# Mutations in a minibinder against a bacterial ArsR-type protein

The target was a bacterial HTH ArsR-type domain-containing protein.

Target sequence: MDEMYIDALKALSDPTRLRLFWLVVDAGQRINVAEAMDVIGDTQYNVSRNLKMLHKAGLLTLEKKGKWVYYTLKEQSAPHCQALVNSVKFLPKETFSDVSTRCMMRLSMRVNGECVVGANSEQWLAALEAE

Starting minibinder: MSLEEKKKLAKEKSEKANKKAADLLKNGASKKELNKAIEELEDLAYEFPEEIDDEELKAISYFIQELRKARRAQ

This is the structural model for those sequences.
Amino acid sequence: MDEMYIDALKALSDPTRLRLFWLVVDAGQRINVAEAMDVIGDTQYNVSRNLKMLHKAGLLTLEKKGKWVYYTLKEQSAPHCQALVNSVKFLPKETFSDVSTRCMMRLSMRVNGECVVGANSEQWLAALEAE
Amino acid sequence: MSLEEKKKLAKEKSEKANKKAADLLKNGASKKELNKAIEELEDLAYEFPEEIDDEELKAISYFIQELRKARRAQ
């Protein structure tokens, strides 16, 4: 138990991992790797590695559907994980307002609730320029 | 397929895709070839999210970035 709590705190002590965790919390639904890359504006390595670390720490769970990997909050997580989710929900919305805006933009590109475009698509880059 | 078998497959596929990417960068490639190589590398990260180790993922990410640079230069 003590190791799991320490692991969760360590996983969230990084700015990029905190932004990714906040993204999943704020979205309130599953987010795939390509979507996270576009929202955060980071590389395949950085996003994939940091989401994997959040998963290993017990904060996220993953699901493969078709070619996509989705991450969501782990259901029935340990009480300390639930407390960390709540603490992130109380962060000022302005702290990650760019993430929130980009998330809404990126999820609007889904078709029937599913991701259909990969990271750095022409469609996404055009949406960013119009922002 | 066992976890160890998936890790071995992920390593084999990533090494092959990375070598192909390196060859395209060295010899020059069409935009279509570059797009296909980028997609192949991205798909590996999605296919093996837990099985690809950090070293392989870093190499894949490196080649995606280099292929995109080459595409922009055309």

All structures and effects on binding described here came from computed models of the complex, not from measurements.

## Contacts with the target's loops

The first mutation, D43S, was predicted to be harmful. In the starting binder, D43 on helix 2 formed a salt bridge with K67 in a target loop. The shorter, uncharged serine made no stable contact, which suggested that the charge pair mattered. The starting design remained the current lead.

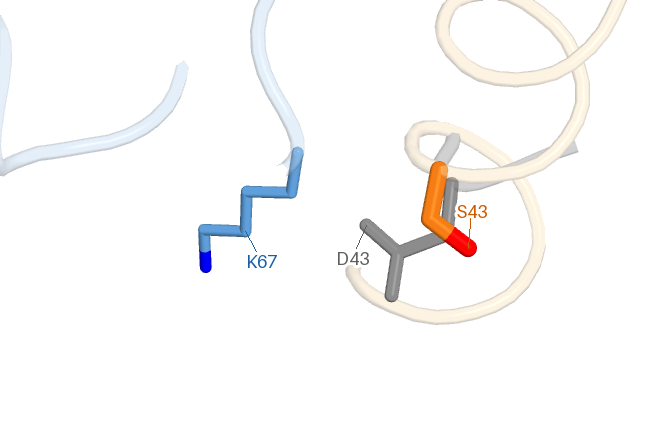
D43S beside target K67, with the old side chain in gray, the new one in orange and the target in blue. Only one of the repeated predictions is pictured each time, with dashes for its possible hydrogen bonds; the text goes by what most predictions agree on, which may be fewer bonds.

With R68F, on helix 3, predicted binding was much stronger. Both side chains lay against target loop residue N120, but the rigid ring may have offered a better packing surface. Elsewhere, binder K31 gained a salt bridge to target E122, and binder D54 a hydrogen bond to target Y45. The backbone hydrogen bond to target K52 passed from binder E50 to P49, while binder L57 lost touch with target R49. This mutant became the current lead.

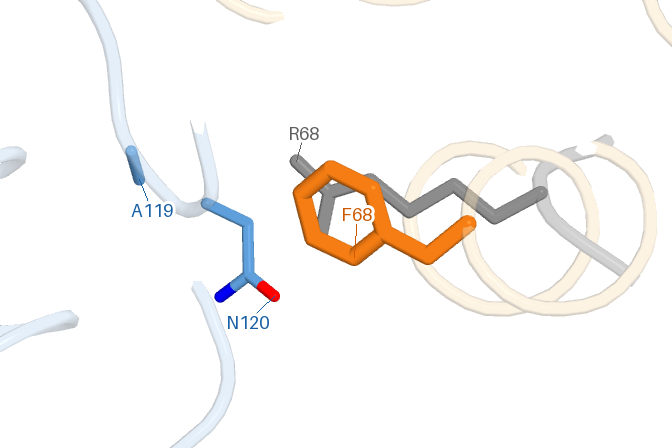
R68F with target A119 and N120.

Y46F+K58R was computed to be highly unfavorable. On helix 2, F46 kept the tyrosine's packing against target V33, K67, W68 and V69 and added a backbone hydrogen bond to target K64. On helix 3, R58 still rested on target Y45 and now hydrogen-bonded to it, and binder F68 reached target A119. However, binder P49 lost its packing against the target's strand residues K64 and V69. That loss may have outweighed the gains, although this mutant could not separate the two mutations.

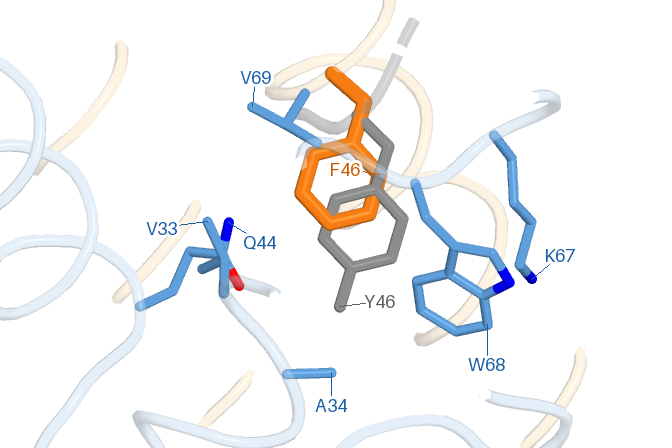
Y46F among target V33, A34, Q44, K67, W68 and V69.

## Helix 3 and the end of helix 2

E50T was expected to hurt badly. E50, at the end of helix 2, only grazed target H55, yet the mutant could not be placed reliably on the target. So slight a contact did not explain the result. Threonine, which branches close to the backbone, may have disturbed the end of the helix.

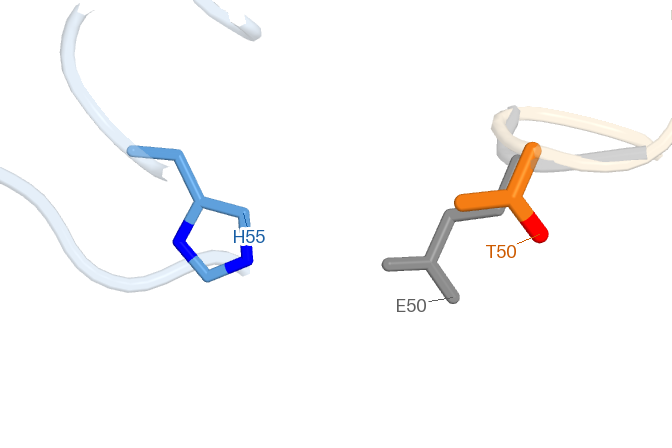
E50T near target H55, with the mutant superimposed on the current lead's pose.

Predicted binding was also much weaker with A59I. Neither residue at this helix 3 position made a lasting target contact, but binder P49 again came away from target K64 and V69. The effect was presumably indirect, perhaps because the bulkier isoleucine altered how the binder's helices sat together.

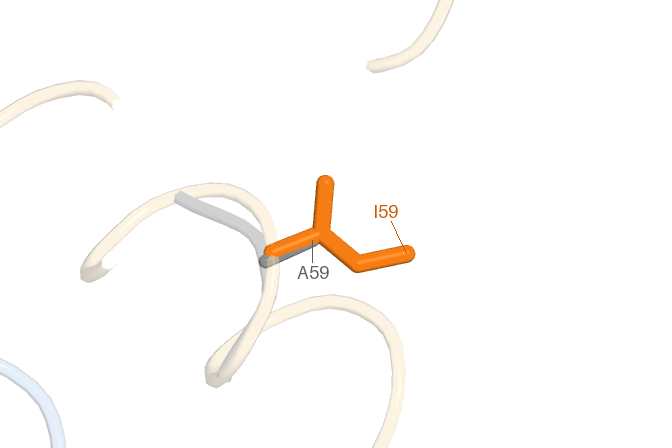
A59I, with no target residue near enough to be drawn.

L57F was predicted to be very harmful. L57 on helix 3 packed against Y45 in a target helix, and with phenylalanine there was no dependable model of the complex. Both residues are hydrophobic, so the likely problem was the size and flat shape of the ring.

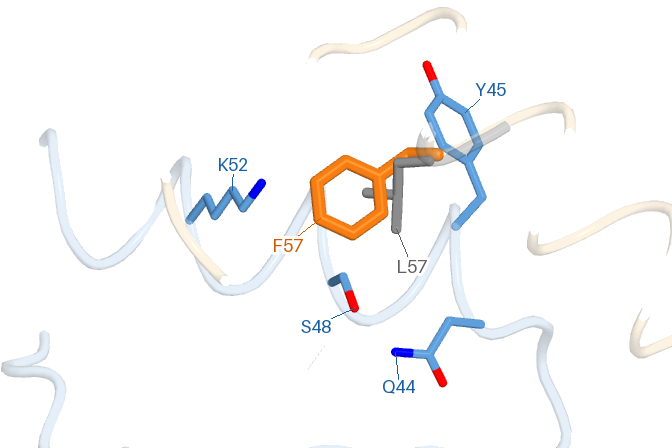
L57F overlaid on the current lead's pose, with target Q44, Y45, S48 and K52.

The double mutant E47Y+R71E was computed to be strongly unfavorable. Binder E47 had made a backbone hydrogen bond to target K64, and binder R71 had hydrogen-bonded to the backbone of target N120. Neither replacement held a contact, and the binder adopted a different pose. Glutamate cannot donate hydrogen bonds as arginine does, but either mutation could have caused the shift.

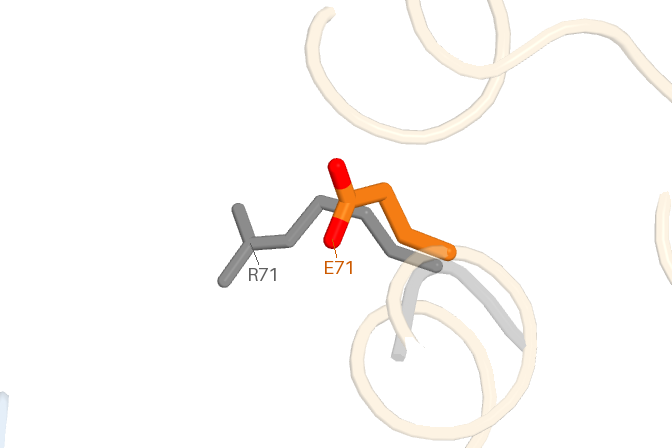
R71E, with the earlier binder superimposed on the new pose and no target residue close enough to draw.

D54Q left predicted binding far weaker. D54 on helix 3 formed a salt bridge with target R49 and both packed against and hydrogen-bonded to target Y45. The mutant's placement was uncertain. Glutamine is longer and neutral, so the site probably depended on aspartate's charge, its short reach, or both. The current lead still carried only R68F.

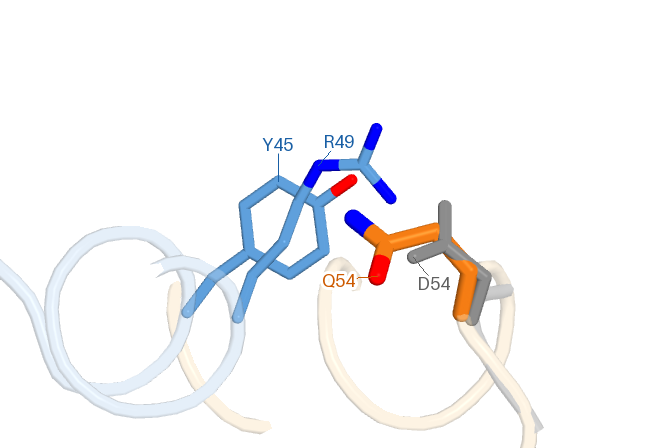
D54Q with target Y45 and R49, overlaid on the current lead's pose.

## The surface around target W68

On its own, Y46F was predicted to be very harmful, so the earlier double mutant had not needed K58R to fare poorly. F46 still touched target V33, K67 and W68 but no longer V69, and binder P49 lost contact with target K64. Since only a hydroxyl group had been removed, the position appeared to favor a polar group.

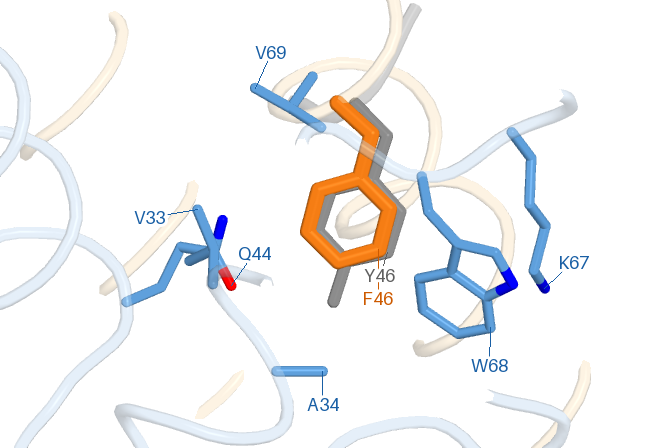
The single mutation Y46F with target V33, A34, Q44, K67, W68 and V69.

Y46N was expected to help. Asparagine gave up much of the ring's packing, retaining that with target W68, but formed a hydrogen bond to the backbone of target K67. Binder F68 also gained contact with target A119, while binder A45 lost contact with target Q44. Asparagine thus ranked above tyrosine, and tyrosine above phenylalanine, suggesting that a well-placed polar group was worth more here than aromatic bulk. The current lead became Y46N+R68F.

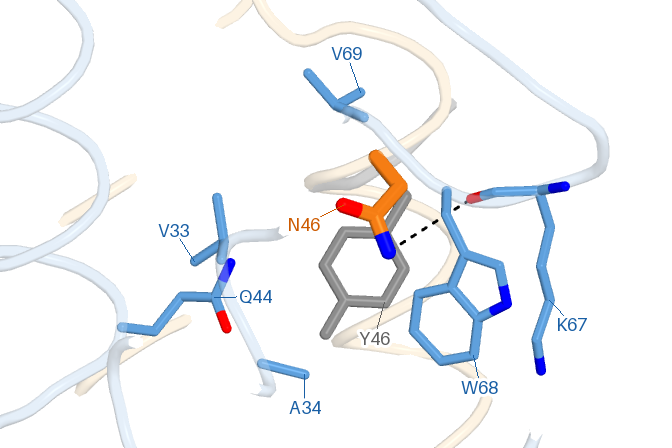
Y46N with target V33, A34, Q44, K67, W68 and V69.

## The target helix at Q44 and Y45

For S61L+R71K, predicted binding was much weaker. The small S61 on helix 3 had nestled against target Q44 and Y45 and hydrogen-bonded to the Y45 backbone. Binder R71 had bonded to the backbone of target N120 and leaned on target E122. No trustworthy pose emerged for the mutant. Leucine cannot make serine's side-chain hydrogen bond, and lysine has less reach than arginine, but their separate costs were unknown.

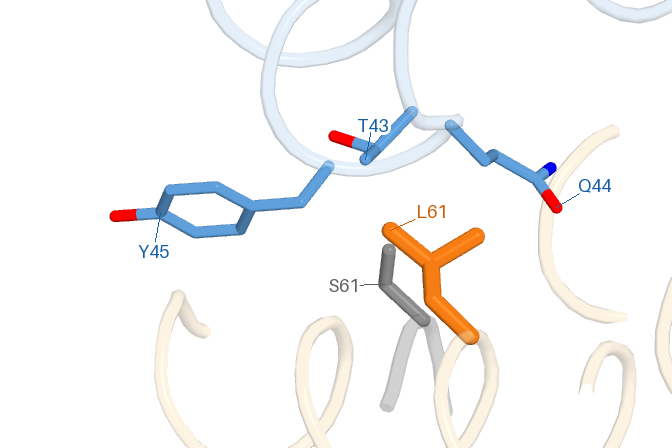
S61L beside target T43, Q44 and Y45.

S61D+I64M was predicted to be harmless, though no real improvement. D61 preserved the serine's packing and hydrogen-bonded to target T43 and the backbones of target Q44 and Y45. Aspartate often suits the exposed backbone amides at the start of a helix. Binder M64 lay against target Q44 as isoleucine had, and binder F68 lost contact with target A119. The cost of burying a charge may have offset the added bonds. The pair was not carried forward.

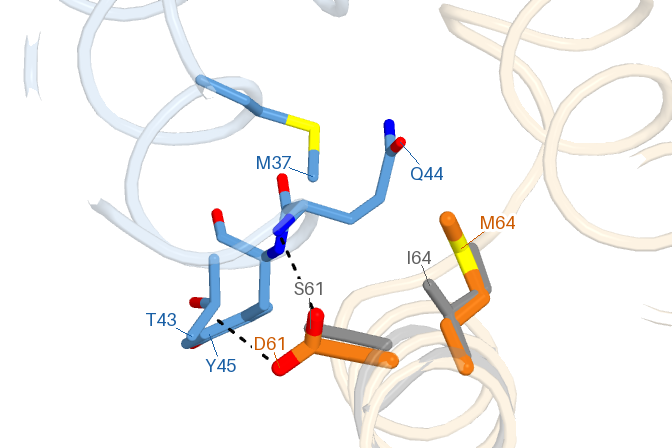
S61D+I64M with target M37, T43, Q44 and Y45.

S61P was expected to hurt severely, and the mutant had no convincing placement on the target. Proline lacks the serine hydroxyl and tends to kink a helix, so it probably both removed the hydrogen bond to target Y45 and distorted helix 3.

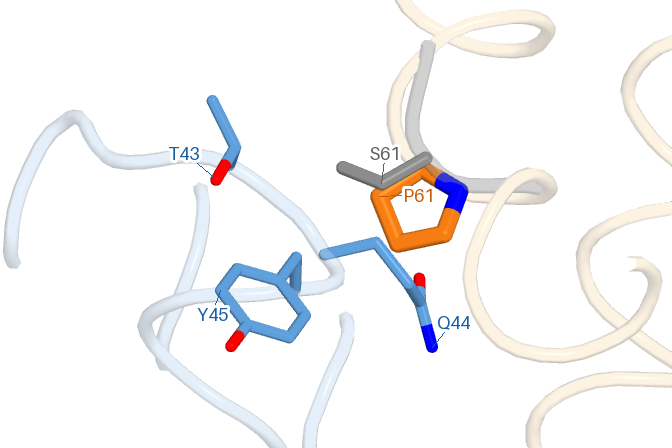
S61P superimposed on the current lead's pose, with target T43, Q44 and Y45.

## Along helix 2

The charge reversal E42K was computed to be unfavorable. K42 kept the glutamate's hydrogen bond to the backbone of target A119 but lost its packing against target W68 and G118. The salt bridges from binder K31 to target E122 and from binder E39 to target K67 also disappeared, as did the backbone bond from binder P49 to target K52. New contacts made by binder A45 and N46 apparently did not compensate, and E42 was retained.

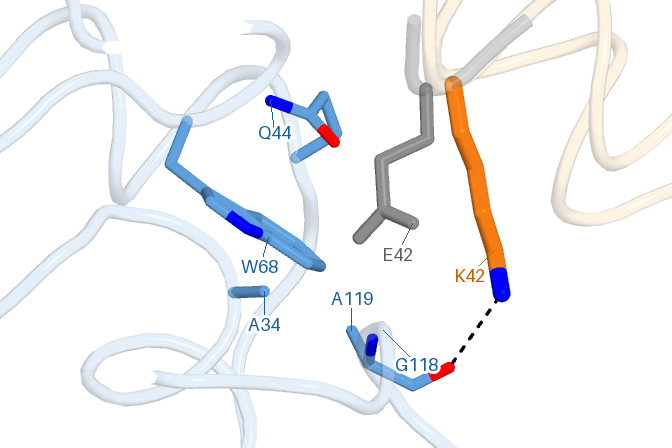
E42K among target A34, Q44, W68, G118 and A119.

P49V+I64M was predicted to be helpful. Near the end of helix 2, V49 kept the proline's backbone hydrogen bond to target K52 and its contact with target V69, and added packing against target K52 and L62. Binder M64 again rested on target Q44. Binder A45 and N46 gained packing against target Q44 and V69, respectively, while binder L57 and F68 lost theirs against target S48 and A119. The valine's broader hydrophobic contact was a plausible cause of the gain, but neither mutation was tested alone. Both joined the current lead.

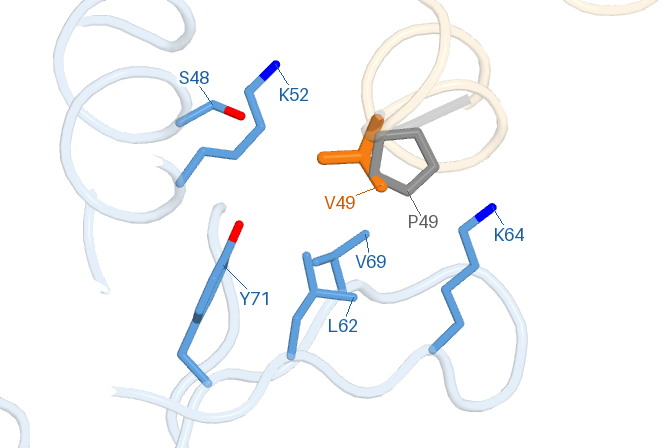
P49V with target S48, K52, L62, K64, V69 and Y71.

K31H left predicted binding essentially unchanged. Histidine still packed against target E122 but replaced the lysine's salt bridge with a hydrogen bond, and binder N35 lost its own bond to E122. This glutamate seemed to accept either polar partner, and the current lead kept K31.

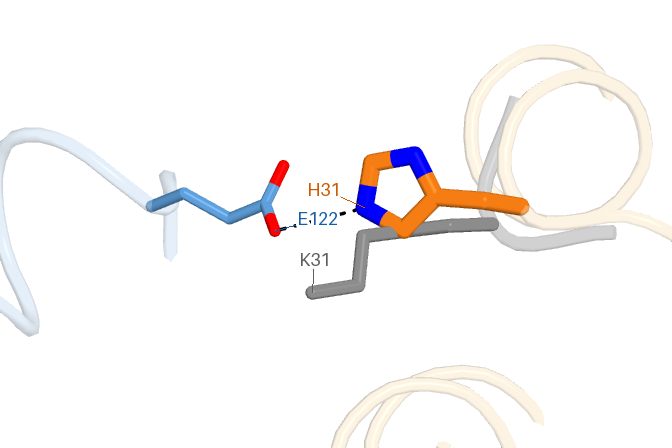
K31H beside target E122.

## The interface as a whole

The best design was Y46N+P49V+I64M+R68F. Its predicted binding was much stronger than that of the starting binder, and its interface was modelled with confidence.

Final sequence: MSLEEKKKLAKEKSEKANKKAADLLKNGASKKELNKAIEELEDLANEFVEEIDDEELKAISYFMQELFKARRAQ

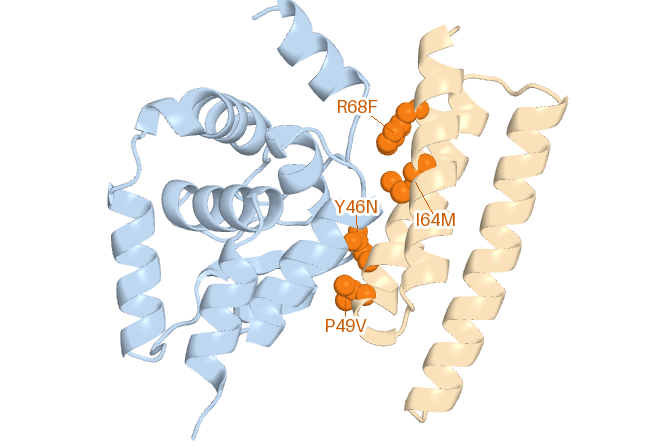
The final complex, with the target in pale blue, the binder in pale orange and the side chains that differ from the start as orange spheres.

On binder helix 2, the predictions favored acidic residues at 42, beside target G118 and A119, and at 43, which joined E39 in pairing with target K67. They preferred a small polar asparagine at 46, bonded to the target's backbone, and accepted lysine or histidine at 31. Valine at 49, against target K52, L62 and V69, was favored in combination with methionine at 64.

On helix 3, they favored aspartate at 54 for target R49 and Y45, leucine at 57 against target Y45, and a small hydrogen-bonding residue at 61. Phenylalanine at 68 suited target N120, where binder R71 also made a bond, although position 71 was never varied alone. The changes to avoid, by these predictions, were removing the negative charge at 42, 43 or 54, placing phenylalanine at 46 or 57, and putting proline at 61. Threonine at 50 and isoleucine at 59 were also strongly disfavored, even though those positions had little or no contact with the target.